User: Which surface of the target does my nanobody cover? The target is a nucleotidyltransferase family protein from Limisphaerales, possibly just one domain of it.

Target sequence: MRTCGILLAAGRARRMGQPKLLLPWGHSTVLATVADAFLGAGLDPVLVVVGPGSEALRAALTGRPVRLVENPDPEGEMLRSVRCGLSAAPKDADAFAVSPADLPGLTAELIRGLLTGHERLGGKITVPVWQGRRGHPLIFAAELRAEVLSRFDGVGLRGLLEAHAAEVREWPAPDASPLLDFDTPEDYARGLARWKTARAGGDPR

Starting nanobody: QVQLVESGGALVQPGGSLRLSCAASGFTFSKYVSRWYRQAPGKEREWVAGMAPDSDDISYEDSVKGRFTISRDDARNTVYLQMNSLKPEDTAVYYCNVELGRNYWGQGTQVTVSS

Structure prediction before any mutation:
Amino acid sequence: MRTCGILLAAGRARRMGQPKLLLPWGHSTVLATVADAFLGAGLDPVLVVVGPGSEALRAALTGRPVRLVENPDPEGEMLRSVRCGLSAAPKDADAFAVSPADLPGLTAELIRGLLTGHERLGGKITVPVWQGRRGHPLIFAAELRAEVLSRFDGVGLRGLLEAHAAEVREWPAPDASPLLDFDTPEDYARGLARWKTARAGGDPR
Amino acid sequence: QVQLVESGGALVQPGGSLRLSCAASGFTFSKYVSRWYRQAPGKEREWVAGMAPDSDDISYEDSVKGRFTISRDDARNTVYLQMNSLKPEDTAVYYCNVELGRNYWGQGTQVTVSS
């Protein structure tokens, strides 16, 4: 089973006052950390969707076997970035794993578990859940690609989940990492502190 | 300058067939995602079918799968919706749509399925 990874990195971090995907995370950046989790999970290819003027994001990914895809109009809805990734993805992919790039707590091990869950749960769409809340990445079968390319304007991938509710499978995540994005400096500081505490407790990545 | 003109709507009996056409000017269909929507009286407009620029990327709403076929004739710059095994619940105004920076809509064509 070949699953294409799509990381959404075209958004602006207006509330952060700085490019949040370039913020430090361990010995790396937020962006490179999530990209490495996707690569380590065996997602192939890994597409990173970026907006115009993305030279610093490209530099942060240097040496990684990722493919950058441009969304020329990142001020629109996030679904446009998803469609940019889907249009660039191989036609022989069996599934897609889609996530915003601002979840640096995601690990290769978690994503591998989610991929295995997608295969075993028998649905067309698999979403990680922690304490009753759905998170990222979202996995969906390649047969849904054409529909995402043409449907759900204004509602995004939530519309995909609603339209195919009988084919959605909730995968119980082992921790909150699928939910831990950040939009403010306070969110970032809290997320980083939590991550450091988990590593100090001997939880390998 | 972008214009979409639907045609082919008619009154048909249940089980009948119709072919809808959407002729475009001001852009080339083969470069964009083209779509059919429909709106029944008193309901919101709903997506029916879509075709990505690569004509192999075709999708249908579940209730029309196996009965409706979207296709494109690049020489005529026209998108079609072949509708077979029509049911009363298919009664609606059918709209052609394309997105090229913004959504463009045709004026619609009425399909009525009634005995």

Model: It covers a helical patch running from target Arg145 to Ser150, the loop residues Arg151 and Asp153 beyond it, and the positively charged Arg80, Arg83 and Lys91. All structures and binding outcomes here are computed, not measured. Numbering is sequential along each chain and follows no antibody scheme. Each mutant is compared with the parent sequence, meaning the best design so far.

User: Binder Arg35 in CDR1 forms a salt bridge with target Asp153 and a hydrogen bond to the Ser150 backbone, close to the like-charged Arg83. Does the R35K mutant hold on more tightly?

Model: Seemingly not; its predicted grip stays similar, so the parent sequence stands. Lysine keeps the salt bridge, remains near Arg83 and rests against Ser150 without the hydrogen bond. Elsewhere, binder Val33 reaches target Leu149, the binder's Gly101 backbone bonds to target Arg80, and binder Glu99 comes near the like-charged target Glu77. These changes may offset one another.

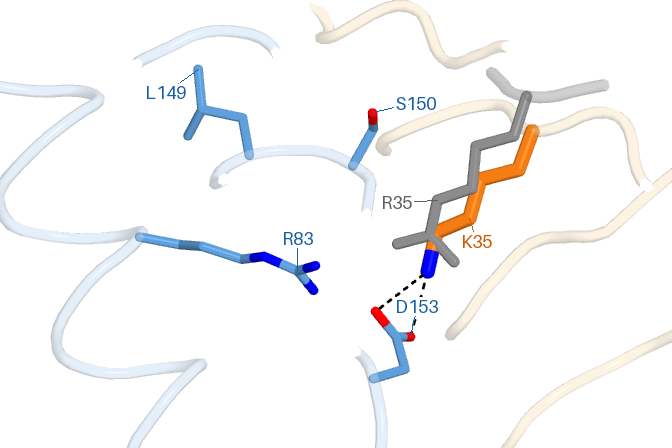
R35K with target Arg83, Leu149, Ser150 and Asp153, showing the old side chain in gray, the new one in orange and target residues in blue. Dashes in these pictures mark polar contacts in a single prediction; the description keeps to bonds found in a majority of the models.

User: In CDR2, binder Asp54 pairs with target Lys91, while binder Asp57 pairs with target Arg145 and touches Ala146 and Leu149. Is D54N+D57T worth synthesizing for tighter binding?

Model: No, it is predicted to bind far worse. No reliable bound arrangement emerges. Losing both negative charges is a plausible cause, though the two replacements cannot be separated here.

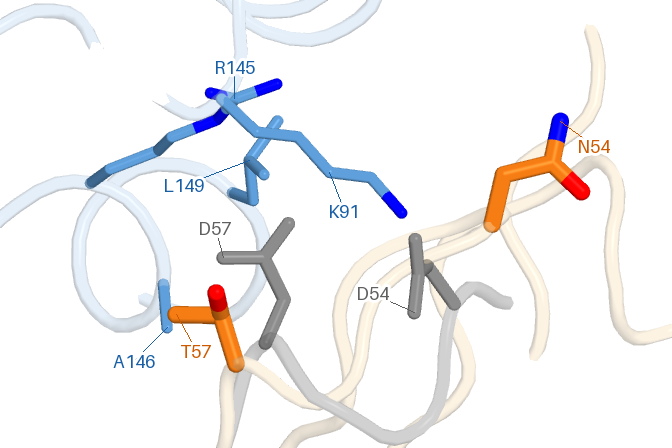
D54N+D57T with target Lys91, Arg145, Ala146 and Leu149.

User: Binder Val33 in CDR1 rests against target Ser150. Is V33L predicted to be the better binder?

Model: Yes, predicted better, and V33L enters the parent sequence. Leucine touches target Leu149 as well as Ser150, although binder Ser59 loses its hydrogen bond to Ser150. The longer side chain probably adds enough hydrophobic contact to outweigh that loss.

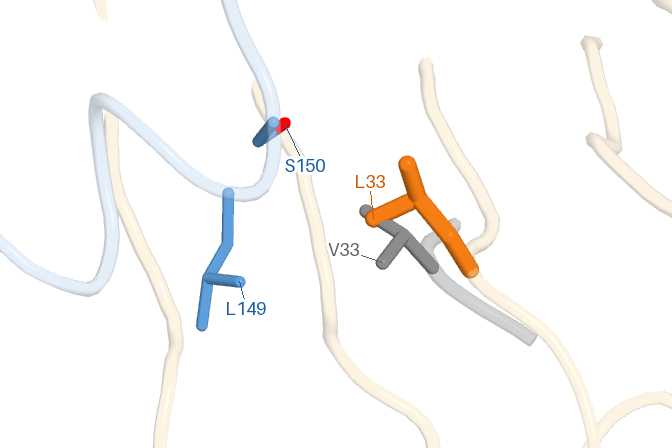
V33L with target Leu149 and Ser150.

User: Binder Leu33 now has those contacts, and Ser59 in CDR2 lies against target Ala146 and Glu147, hydrogen bonding to the Ala146 backbone. Predict the outcome of L33I+S59T on complex formation.

Model: It is predicted to be strongly disfavoured, with no dependable placement of the nanobody. Both new side chains branch next to the backbone and may fit poorly against the helix, but either could be responsible.

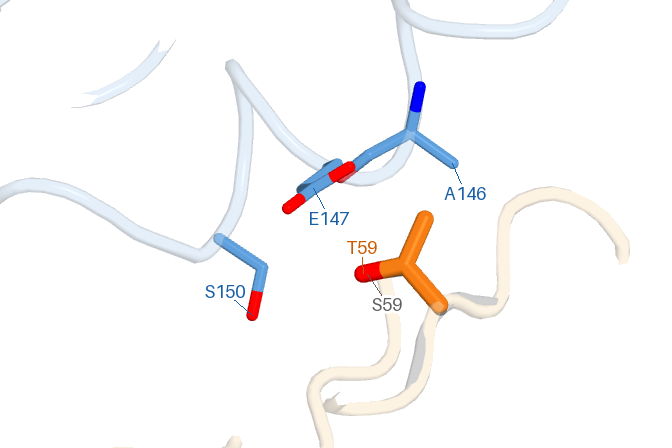
S59T from this mutant, laid onto the parent's pose, with target Ala146, Glu147 and Ser150.

User: Binder Leu33 touches target Leu149 and Ser150, and binder Arg35 engages target Ser150 and Asp153. Is L33S+R35N predicted to strengthen or weaken binding?

Model: Predicted to weaken it greatly. The modelled complex is too uncertain to show contacts. The pair removes a hydrophobic side chain and a positive charge together, and either loss may matter.

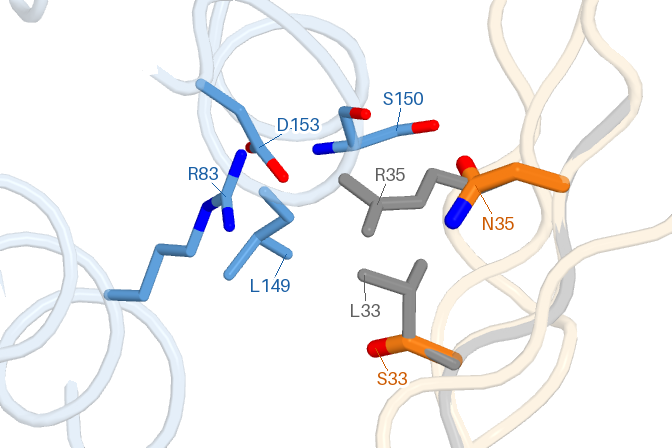
L33S+R35N laid onto the parent's pose, with target Arg83, Leu149, Ser150 and Asp153.

User: Binder Gly50 in CDR2 only grazes target Ser150. True or false: relative to the parent sequence, G50S would favor binding.

Model: False; it is predicted to disfavor binding sharply, leaving no convincing complex. Glycine's slight contact does not explain this, though there may simply be no room for a side chain.

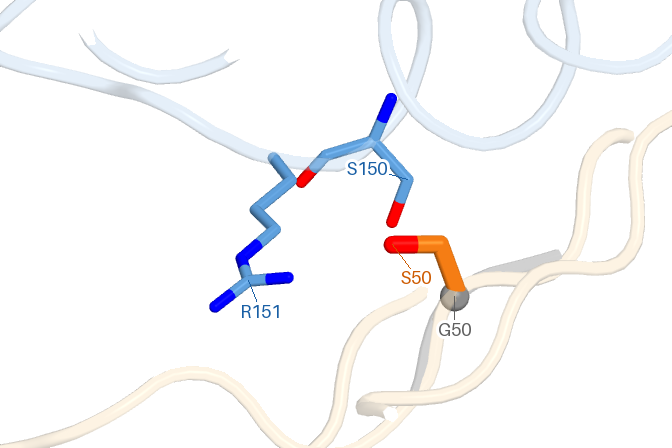
G50S laid onto the parent's pose, with target Ser150 and Arg151.

User: Binder Ser59 still bonds to the target's Ala146 backbone and touches Glu147. Does the mutant with S59T alone hold on more tightly?

Model: Seemingly not; its predicted grip loosens drastically, and it finds no clear position on the target. Threonine keeps the hydroxyl, so its extra methyl group probably crowds the helix. This replacement could by itself account for the L33I+S59T result, leaving the effect of L33I unknown.

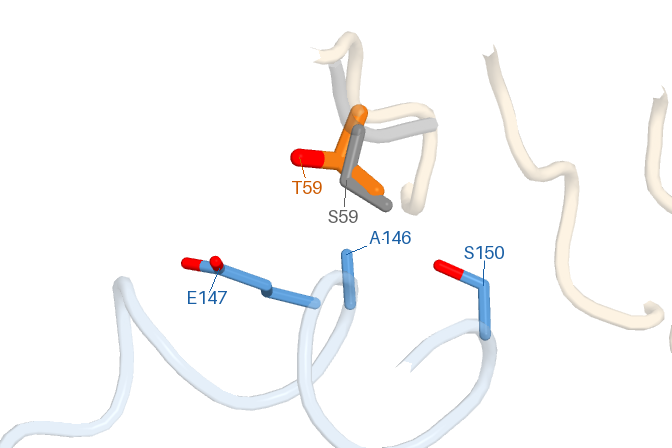
S59T with target Ala146, Glu147 and Ser150.

User: Binder Glu99 in CDR3 forms salt bridges with target Arg80 and Arg83 but sits near the negative Asp153. Is E99Y worth synthesizing for tighter binding?

Model: Yes, likely worth it: predicted binding improves, and E99Y joins V33L in the parent sequence. Tyrosine lies against target Arg80 and hydrogen bonds to target Asp73. These contacts, with relief from repulsion by Asp153, seem to outweigh the lost salt bridges.

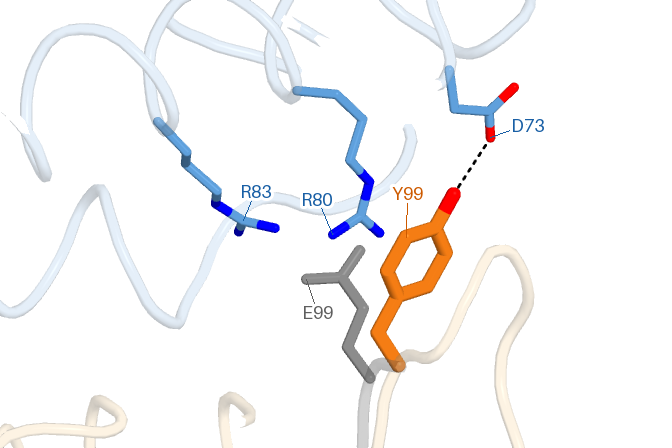
E99Y with target Asp73, Arg80 and Arg83.

User: Binder Asp57 pairs with target Arg145 and also touches Ala146 and Leu149. Is D57V predicted to be the better binder?

Model: No, predicted far worse, with no trustworthy bound structure. Valine might suit Leu149, but it cannot form the salt bridge, which is probably an important loss.

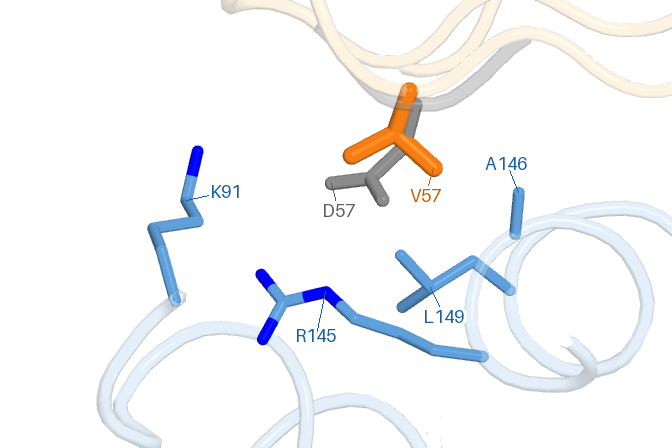
D57V laid onto the parent's pose, with target Lys91, Arg145, Ala146 and Leu149.

User: Starting from the same Asp57 contacts, predict the outcome of D57E on complex formation.

Model: It is predicted to be disfavoured, though less severely than with valine. Glutamate keeps the salt bridge to target Arg145 and the contact with Leu149, but no longer touches Ala146. The position appears to need aspartate's shorter reach as well as its charge.

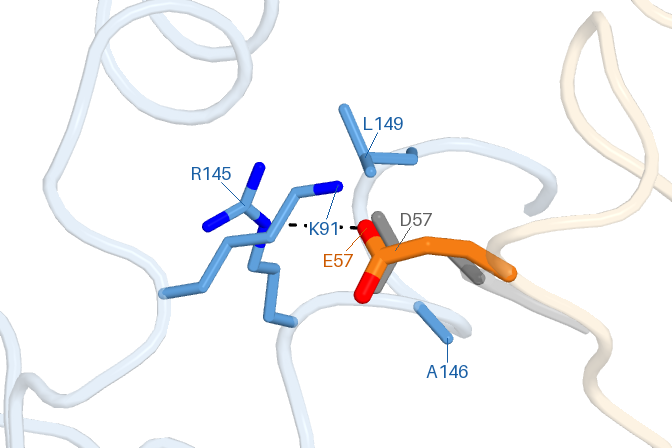
D57E with target Lys91, Arg145, Ala146 and Leu149.

User: Binder Gly50 skims target Ser150, and binder Asp57 pairs with target Arg145. Is G50R+D57F predicted to strengthen or weaken binding?

Model: Predicted to weaken it greatly, and no binding mode is well defined. Crowding at position 50 and lost charge at 57 would both agree with the earlier single replacements, but their shares are unknown.

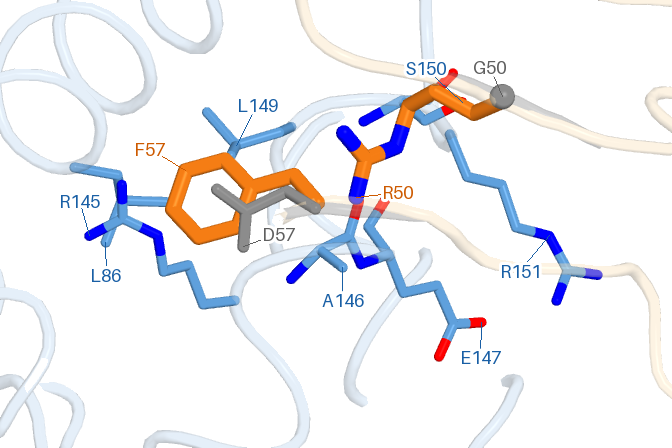
G50R+D57F laid onto the parent's pose, with target residues including Arg145, Leu149, Ser150 and Arg151.

User: Binder Arg35 engages target Ser150 and Asp153, yet lies near the positive Arg80 and Arg83. True or false: R35E would favor binding.

Model: False; predicted binding is far worse, with no credible complex to inspect. Although glutamate might attract the arginines, it would also face Asp153, presumably turning a salt bridge into repulsion.

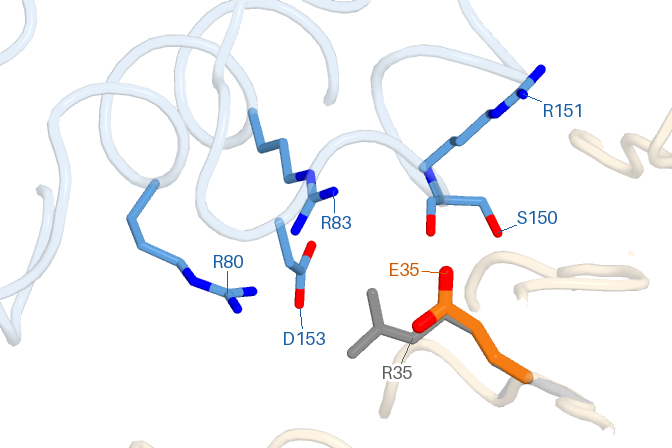
R35E laid onto the parent's pose, with target Arg80, Arg83, Ser150 and Asp153.

User: Binder Asp54 pairs with target Lys91, and binder Ser59 sits against target Ala146 and Glu147. Does D54R+S59T hold on more tightly?

Model: Seemingly not; its computed grip is much looser and its placement uncertain. Arginine may repel Lys91, but S59T alone is already very damaging, so this says little about position 54.

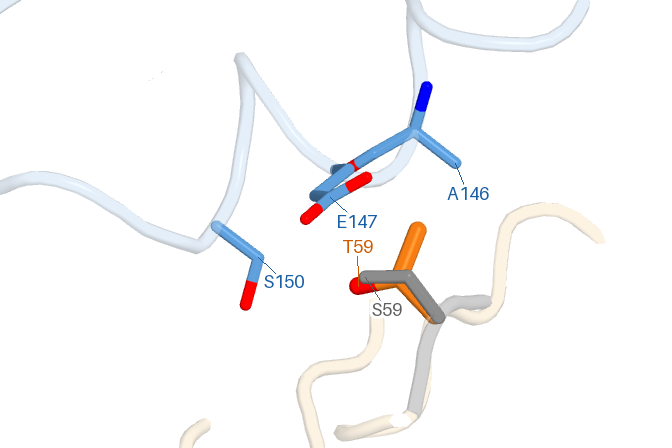
S59T from this mutant, laid onto the parent's pose, with target Ala146, Glu147 and Ser150.

User: Binder Tyr99 bonds to target Asp73 and leans on Arg80. Is Y99N worth synthesizing for tighter binding?

Model: No, it is expected to bind worse. Asparagine loses the hydrogen bond and hardly reaches Arg80. A small neutral side chain probably offers that arginine neither a broad surface nor an opposite charge.

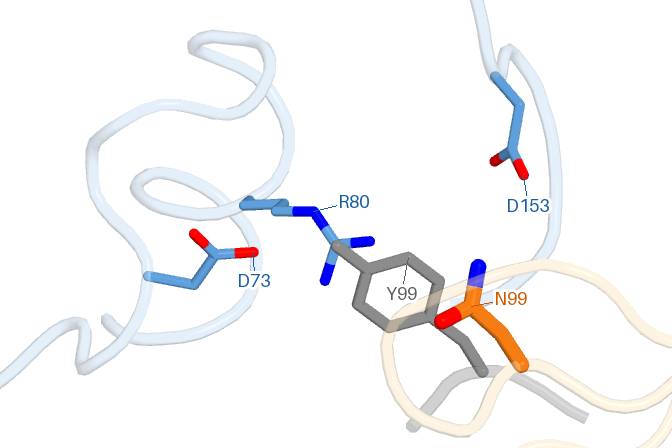
Y99N with target Asp73, Arg80 and Asp153.

User: Binder Arg35 still bonds to the target's Ser150 backbone and pairs with Asp153. Is R35S predicted to be the better binder?

Model: No, predicted far worse, and its contacts cannot be assigned reliably. Serine avoids repulsion from the target's arginines but gives up the salt bridge. Since lysine is the only tolerated replacement among those tried, a long, positive side chain seems to be what counts.

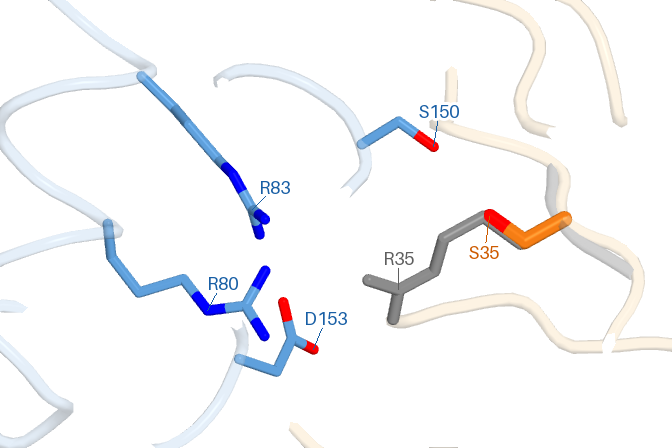
R35S laid onto the parent's pose, with target Arg80, Arg83, Ser150 and Asp153.

User: Binder Phe29 in CDR1 has no lasting contact with the target, while binder Tyr99 meets target Asp73 and Arg80. Predict the outcome of F29L+Y99D on complex formation.

Model: It is predicted to be favoured, and both replacements enter the parent sequence. Asp99 forms a salt bridge with target Arg80, which also gains a hydrogen bond to the binder's Gly101 backbone. Being shorter than the original glutamate, aspartate may engage Arg80 while staying clear of target Asp153. Leu29 makes no consistent target contact, but an indirect contribution remains possible, so the gain belongs to the pair.

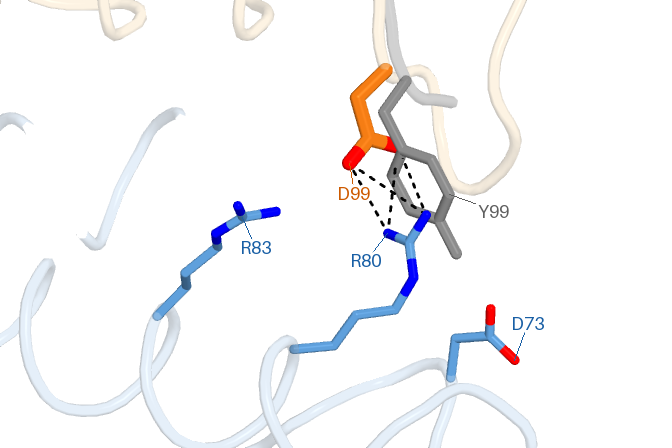
Y99D from this mutant, with target Asp73, Arg80 and Arg83.

User: Binder Asn103 in CDR3 only brushes target Arg80 and Asp153. Is N103D predicted to strengthen or weaken binding?

Model: Neither; predicted binding stays about the same, and the parent sequence keeps asparagine. The new charge lies near target Asp153, and binder Gly101 loses its bond to Arg80. General attraction to the nearby positive patch may offset these costs.

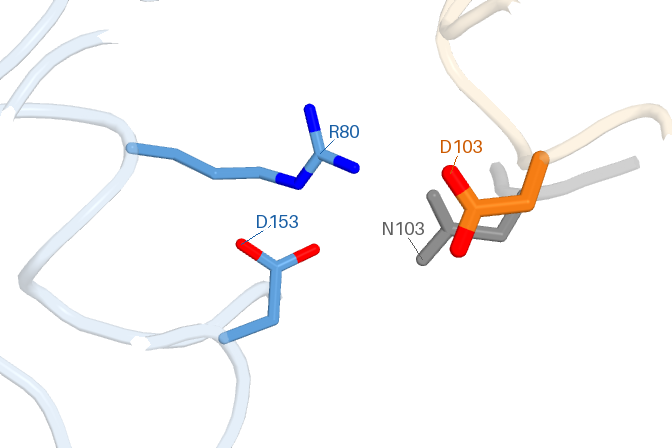
N103D with target Arg80 and Asp153.

User: Binder Ile58 in CDR2 makes only marginal contact with target Ala146. True or false: I58T would favor binding.

Model: False; it is predicted to disfavor binding. Threonine's own contact is just as marginal, but binder Asp57 stops touching target Ala146 and Leu149, and the binder's framework Trp47 loses a hydrogen bond to the target's Ser150 backbone. Isoleucine may help hold these residues in place.

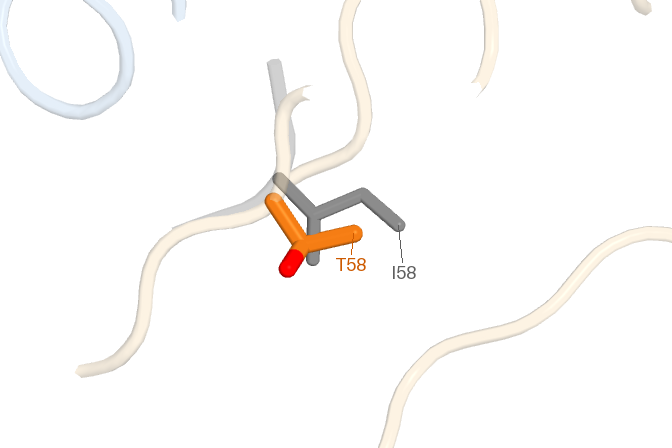
I58T, with no target residue near enough to be drawn.

User: Which design is best overall?

Model: The one carrying F29L+V33L+E99D relative to the start. It is predicted to bind far better than the starting nanobody, with a confidently modelled interface.

Final nanobody: QVQLVESGGALVQPGGSLRLSCAASGFTLSKYLSRWYRQAPGKEREWVAGMAPDSDDISYEDSVKGRFTISRDDARNTVYLQMNSLKPEDTAVYYCNVDLGRNYWGQGTQVTVSS

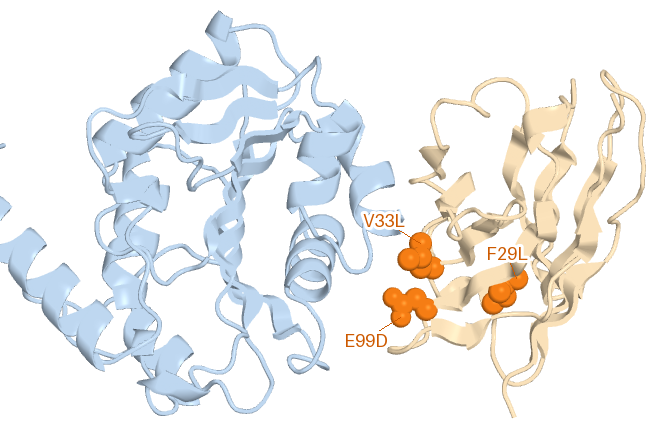
The whole final complex, with the target pale blue, the binder pale orange and the side chains changed by F29L+V33L+E99D as orange spheres.

User: What does this target want from a binder?

Model: The predictions favor a close fit along the target helix from Arg145 to Ser150, surrounded by matched charges. For fit, they favor binder Leu33 against target Leu149 and Ser150, the small binder Ser59 against target Ala146, and glycine at binder position 50. Binder Trp47 covers target Glu147, Ser150 and Arg151, though no mutant tests it, and binder Ile58 seems to support its neighbours.

For charge, they favor arginine or lysine at binder position 35 facing target Asp153, and aspartate at 57 facing target Arg145. Binder position 99 does best engaging target Arg80, through tyrosine or, better still when accompanied by F29L, aspartate. Target Lys91 pairs with binder Asp56 in the final model and Asp54 in earlier ones, so an acidic residue nearby looks useful, although neither is tested alone.

The predictions argue against adding a side chain at binder position 50, placing threonine at 58 or 59, removing the positive charge at 35, lengthening or neutralizing Asp57, and putting asparagine at 99.